Student: What is the target, and where is its site?

Tutor: It is NrdR, a bacterial transcriptional repressor. The site is mostly helical, with hydrophobic side chains flanked by charged ones.

Student: Here is the target: MHCPFCNADDTKVIDSRLVGEGFQVRRRRQCVECNERFTTFEVAELIMPNVIKSNKIREPFNEDKLRNGIKRALEKRPVGLDAIEDAITRIKSKIRATGEREIPAKLIGNYVIEELKDLDKVAYIRFASVYFSFHDIEQFSNEIAKLQQK

And the starting 77-residue minibinder: SPYGFDYTEADLRGMTNDELIALARRIFIQLIVMEKEFQKFFEDPNPDEKAKDELEDDENRLAGLVVMIKDILEARQ

Predicted structure:
């Protein structure tokens, strides 16, 4: 790790400790060139990719927006909060598993639709009504037409 | 209902596949409109809770009609 004071190529670790209830590693470092000491913290980086909207604007992943959309589709449906939180956890895991730094909002919407089909079919249709109005109503027509071909 | 689509299961089962597909499309378009109206309640600090409750009940009813149409079409394959 480079020195933040003199930009020397290397610093040495002189102490390491587990802190933050076990979720962080605190290190004391010393520069081999200028002898300055400083502290670094190591934490798990849980990177969620940016979301590419249909208008091509990029925005950060927003878990609260995801949660509120799911909760709205499930309003007055017999689905508990634990099932909702489990669905959100699975969606976040699928998003991280892509390994992408940016993902289309459409992909996230598809993950939500898959979870809702298993949770509540009425909520699935309600969410699809919001989702397809922003992307393509033709997708709904194709989904219904596929029922005739099965 | 003020949002229409007062179909029974018997009404739906009496319709052709083409009629059911057209109906599901019309109901879906109505659900899009109703969801935009519902978002106004979400943004309102003092919403009319009775009107919000009635809108949600009808959203669930209309979505239930679409589920029923899908089930009928699947059974007819």
């Amino acid at each position: 790790m480079h020195c933040p004071f003199c930009n020397a190529d290397d610093t040495k670790v002189i102490d390491s400790r587990l802190v933050g209830e076990g979720f962080q590693v605190r290190r004391r470092r010393q520069c081999v060139e200028c002898n300055e000491r400083f502290t670094t913290f190591e934490v798990a980086e849980l990177i969620m990719p940016n979301v590419i909207k249909s208008n091509k604007i990029r925005e950060p992943f927003n878990e609260d927006k995801l949660r509120n959309g799911i909760k709205r589709a499930l309003e007055k449906r017999p689905v508990g909060l634990d099932a909702i939180e489990d669905a959100i956890t699975r969606i976040k895991s699928k998003i991280r598993a892509t390994g992408e730094r940016e993902i289309p909002a459409k992909l996230i919407g598809n993950y939500v639709i898959e979870e809702l089909k298993d949770l509540d079919k009425v909520a699935y249709i309600r969410f699809a009504s919001v989702y397809f109005s922003f992307h393509d109503i033709e997708q709904f027509s194709n989904e219904i037409a596929k029922l005739q071909q099965k | 209902s003020p949002y229409g689509f007062d179909y029974t299961e018997a009404d739906l089962r009496g319709m052709t596949n083409d009629e059911l597909i057209a109906l599901a499309r019309r109901i879906f378009i109505q659900l899009i409109v109703m969801e935009k109206e519902f978002q106004k309640f979400f943004e309102d600090p003092n919403p009319d809770e009775k009107a919000k409750d009635e809108l949600e009940d009808d959203e669930n009813r209309l979505a239930g009609l679409v589920v029923m149409i899908k089930d009928i079409l699947e059974a007819r394959q």

Tutor: The binder's second and third helices lie across target residues 121–150 and reach R72, E75 and K76. All structures and binding changes here are computed, with no measurement to confirm them.

Student: Give a verdict on the first round's binder swaps, E59D with A63I: tighter, looser or the same?

Tutor: Far looser, by prediction, with no reliable pose. In helix 3, E59 forms a salt bridge with target R126, and A63 nestles against target V122 and I125. Aspartate may fall short or isoleucine may crowd; the pair cannot tell us which.

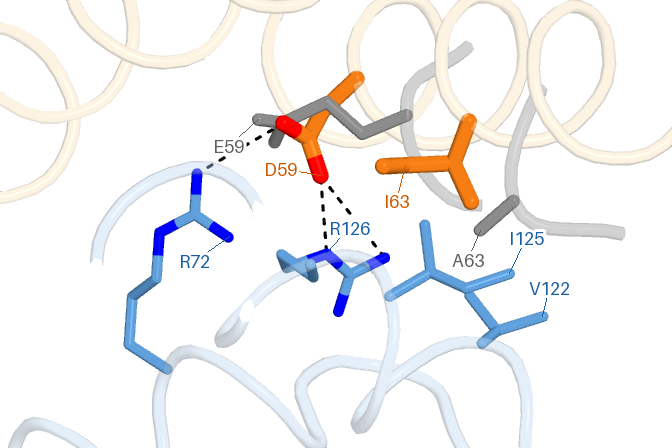
E59D and A63I near target R72, V122, I125 and R126, with old side chains gray, new ones orange and the target's blue. Here and below, any dashes link polar atoms that lie close in one sampled model; a bond that most other predictions lack is treated as absent in the text.

Student: Might F28Y bind more poorly?

Tutor: No, predicted binding is similar. This helix 2 ring keeps target A128, S129 and F140, trades F132 for I137, and adds hydrogen bonds to the A128 and S129 backbone. Those may only repay the cost of burying a hydroxyl.

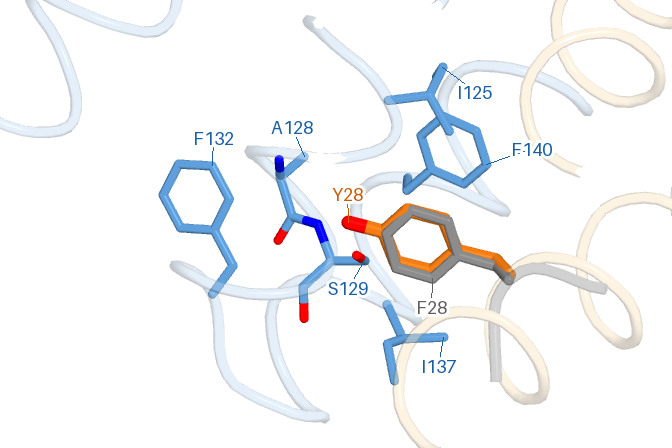
F28Y with target A128, S129, F132, I137 and F140.

Student: Is E59L better than the working design, still our starting sequence?

Tutor: Yes, it is predicted to be better, and we keep it. Leucine gives up the salt bridge but still lies against target R126, while binder F42 gains contact with target R72. Arginine's hydrocarbon stem may suit a nonpolar partner.

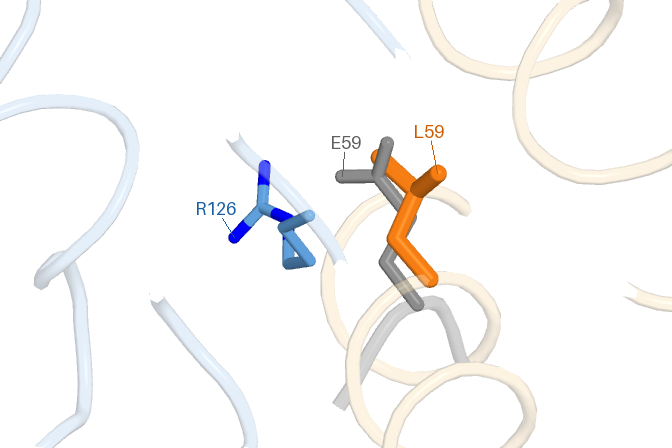
E59L beside target R126.

Student: Would A24V strengthen the grip?

Tutor: No, modelled binding stays roughly level. In helix 2, valine adds target F140 to alanine's contact with I144. Losses elsewhere, including binder D71's salt bridge to target K121, may offset that.

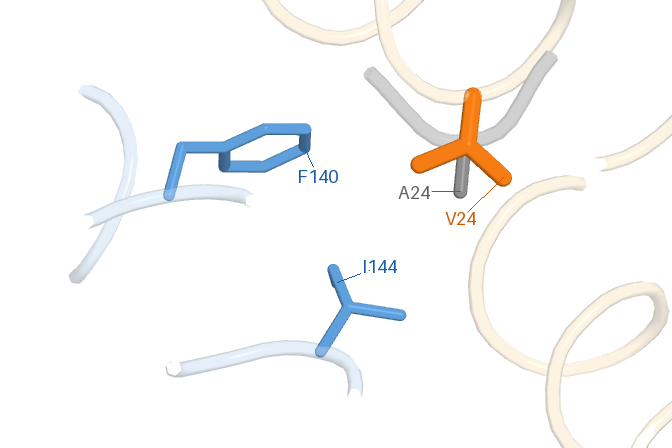
A24V with target F140 and I144.

Student: Your verdict on R25E?

Tutor: About the same, as computed. Glutamate loses arginine's contact with target I137 but keeps the hydrogen bond to S141. Charge seems unimportant at this helix 2 position.

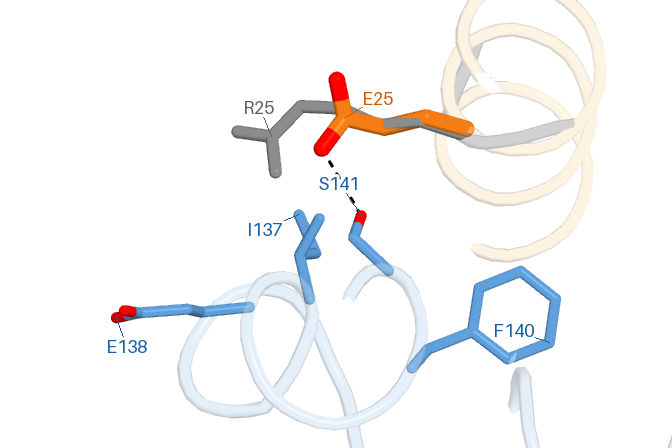
R25E with target I137, E138, F140 and S141.

Student: Should we expect poorer binding from F28Q?

Tutor: No, it should be similar. Glutamine leaves target A128 and S129, keeps F140, and hydrogen-bonds to S141 and the I137 backbone. Polar contacts apparently can substitute for the ring's packing.

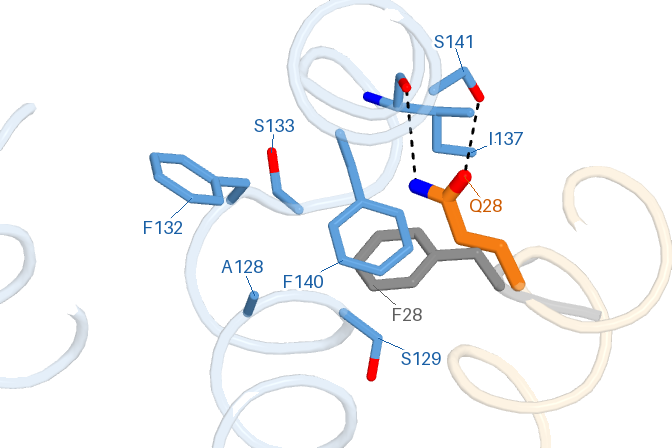
F28Q with target A128, S129, I137, F140 and S141.

Student: Does E35Q beat the working design?

Tutor: No, they are predicted to be on par. Helix 2's E35 now has a salt bridge with target R126. Glutamine instead hydrogen-bonds to S129 and the R126 backbone, still touching V130, so the negative charge looks dispensable.

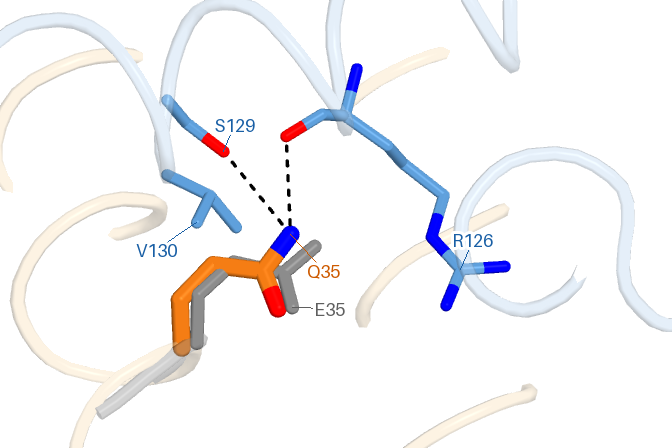
E35Q with target R126, S129 and V130.

Student: Would K70M with L73I tighten the hold?

Tutor: Yes, predicted binding strengthens, and both join the working design. Late in helix 3, methionine loses lysine's hydrogen bond to target Y124 but retains I144 and L147. Isoleucine keeps L147 and adds Q148, which binder N17 now hydrogen-bonds. An uncharged chain plausibly suits this greasy patch, though neither swap can take the credit alone.

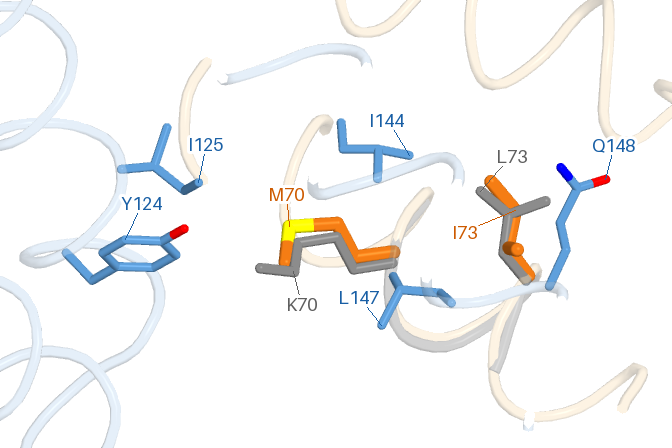
K70M and L73I with target Y124, I144, L147 and Q148.

Student: Tighter, looser or the same with A63W?

Tutor: Much looser, by prediction. Tryptophan keeps target I125 but leaves V122 for R126 and S129, and binder F28 loses target A128 and S129. The large ring probably wedges into space its neighbors need.

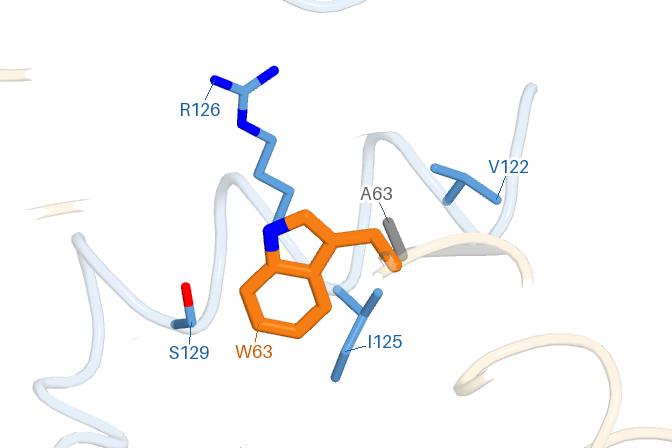
A63W with target V122, I125, R126 and S129.

Student: Might L59I with V67E bind more poorly?

Tutor: Yes, poorer binding is expected. Isoleucine still touches target R126, and glutamate, like valine, touches K121 and V122, but binder N60 loses target V122. A charge beside V122 could be costly, as could isoleucine's branching; their effects are not separated.

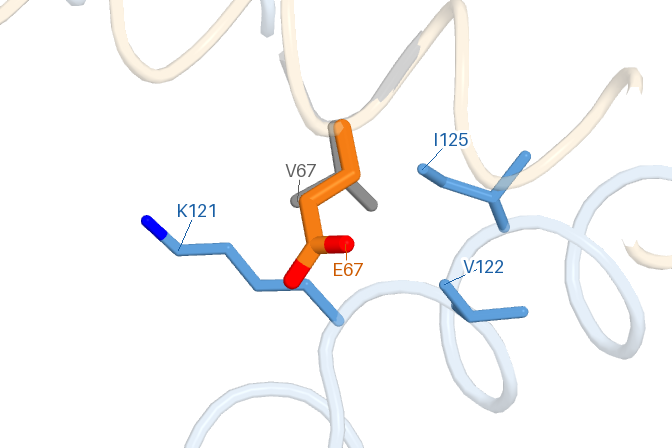
V67E with target K121, V122 and I125.

Student: Is E56R an improvement?

Tutor: No, the two are computed to be comparable. Helix 3's E56 pairs with target R126 but sits near negative E75. Arginine pairs with E75 but sits near positive K76, seemingly exchanging one repulsion for another.

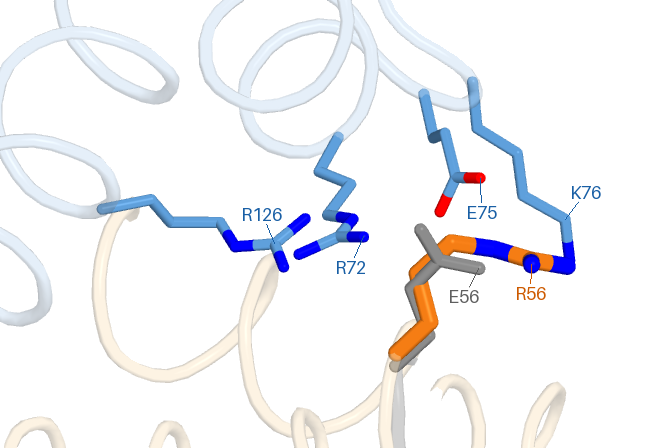
E56R with target E75, K76 and R126.

Student: Would F42W strengthen binding?

Tutor: No, the prediction hardly moves. Either ring rests against target R72 from helix 2. Binder E35 and Q39 also gain contacts with R72, without evident benefit.

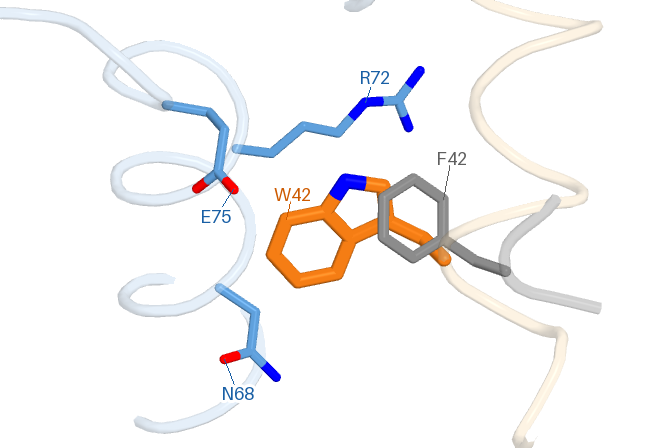
F42W with target N68, R72 and E75.

Student: What is the verdict on A24H with E35K?

Tutor: Far looser, as predicted, and no dependable pose emerges. A24 only grazes target F140 and I144, while E35 pairs with target R126. Lysine could repel that arginine, or histidine could fit badly.

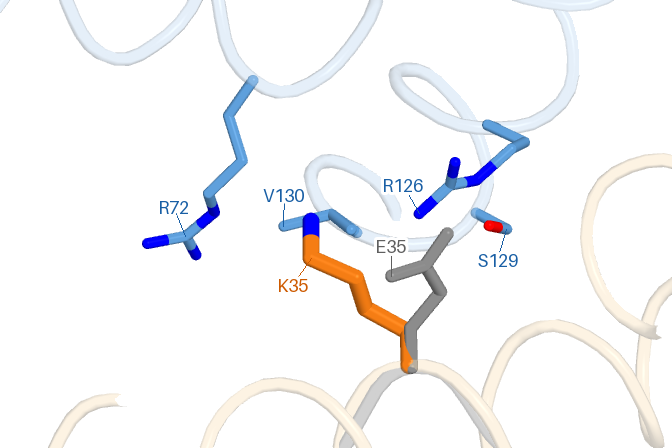
E35K, laid onto the earlier design's pose, with target R72, R126, S129 and V130.

Student: Might E56L weaken binding?

Tutor: No, it should bind better, and it is carried forward. Leucine still rests on target E75 and K76, shedding both the repulsion from E75 and the salt bridge to R126. Since arginine brought no gain, a neutral chain may fit these mixed charges better than either sign.

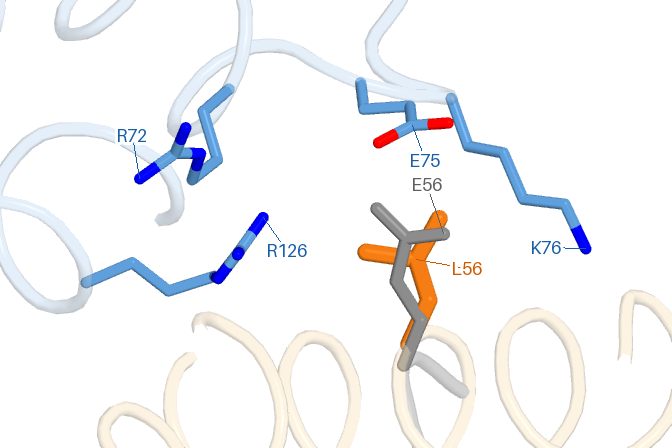
E56L with target E75, K76 and R126.

Student: Does Q39N outdo the working design?

Tutor: No, they are on par in the model. The shorter amide still hydrogen-bonds from helix 2 to target R72, so either length seems to serve.

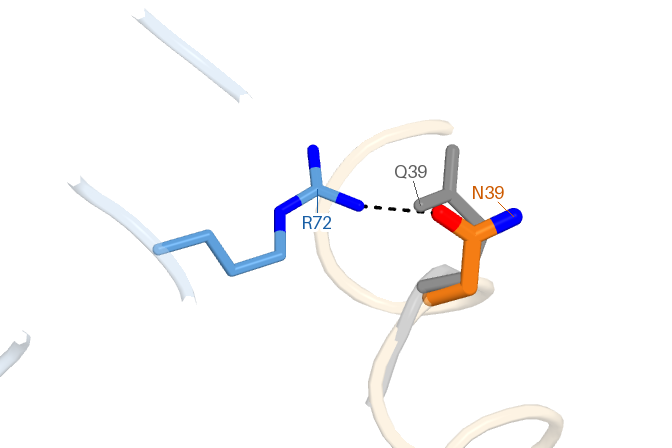
Q39N beside target R72.

Student: Would R25P improve the grip?

Tutor: No, expected binding stays about level. Proline touches target S141 instead of I137, and nearby contacts reshuffle. Proline usually strains a helix, and the contacts do not explain this tolerance.

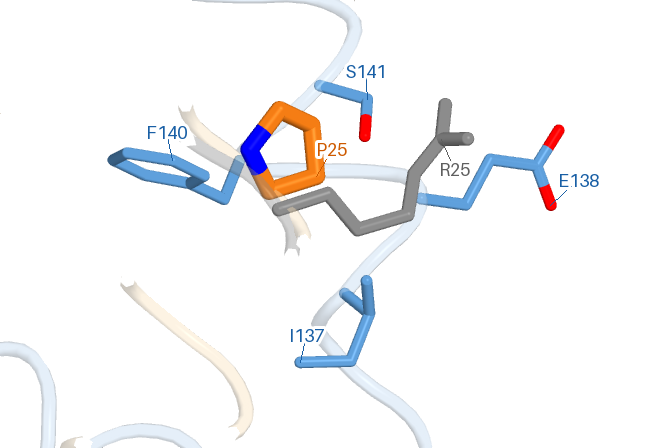
R25P with target I137, E138, F140 and S141.

Student: And F28L with E35K: tighter, looser or unchanged?

Tutor: Far looser, by prediction. Leucine keeps target F140 but loses A128, S129 and F132. Lysine keeps target V130 but loses the R126 salt bridge. Both pairs containing E35K fare badly while neutral E35Q is tolerated, which suggests charge repulsion, though E35K is never seen alone.

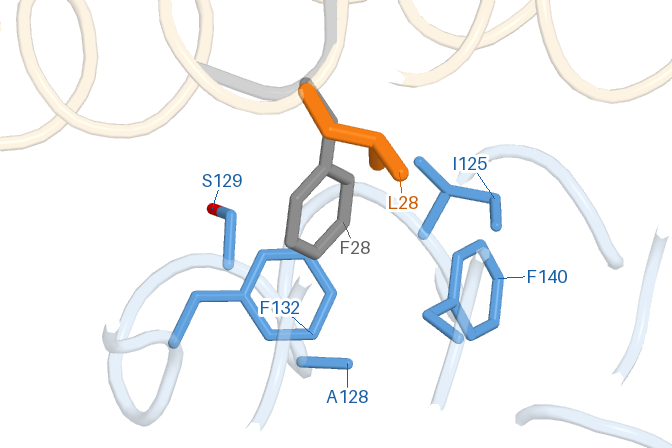
F28L with target A128, S129, F132 and F140.

Student: Might D57S bind more poorly?

Tutor: No, binding should be similar. Serine loses aspartate's salt bridge from helix 3 to target K76 and finds no lasting partner. Binder D53 also pairs with K76 in the working design, perhaps making D57 redundant.

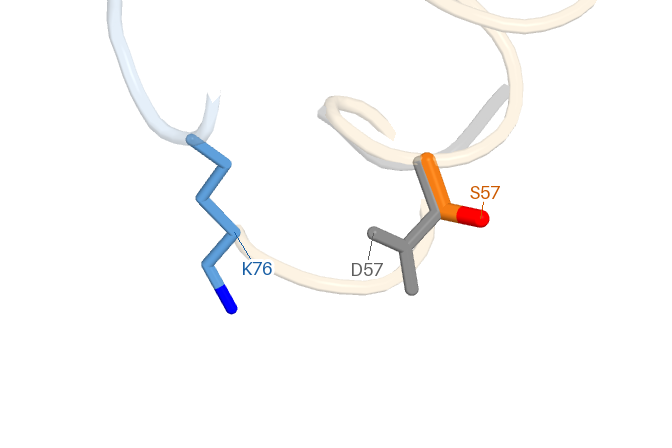
D57S beside target K76.

Student: Which design is best overall?

Tutor: The one carrying E56L, E59L, K70M and L73I, predicted to bind far better than the start, with a confidently modelled interface: SPYGFDYTEADLRGMTNDELIALARRIFIQLIVMEKEFQKFFEDPNPDEKAKDELLDDLNRLAGLVVMIMDIIEARQ

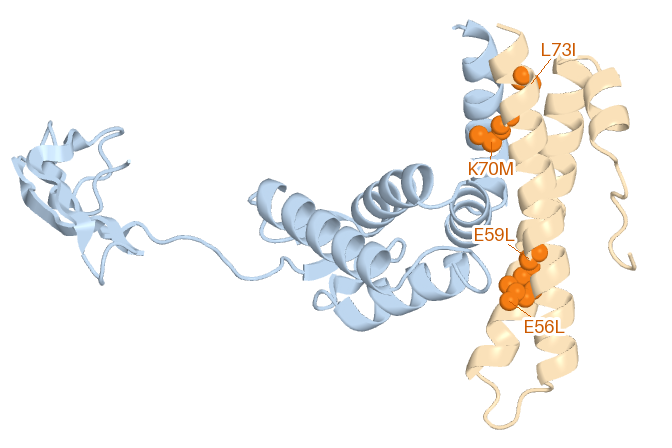
The final complex, target pale blue and binder pale orange, with side chains that differ from the start as orange spheres.

Student: So what does this target want from a binder?

Tutor: The predictions favor a hydrophobic core. Binder F28, I29 and I32 cover the target patch around S129, F134, I137 and F140, although tyrosine or glutamine also serves at 28. Small A63, with V66 and V67, fits against target V122 and I125, and the M70 and I73 pair meets target L147.

At the charged edge, they favor leucine at binder 56 and 59, lying along target E75, K76 and R126 even at the price of salt bridges. Binder 35 takes glutamate or glutamine, 39 either amide and 42 either ring tried, while 25 and 57 look permissive.

The clearest thing to avoid is bulk at binder 63. Lysine at 35 and glutamate at 67 are also suspect, though each appears only alongside another swap.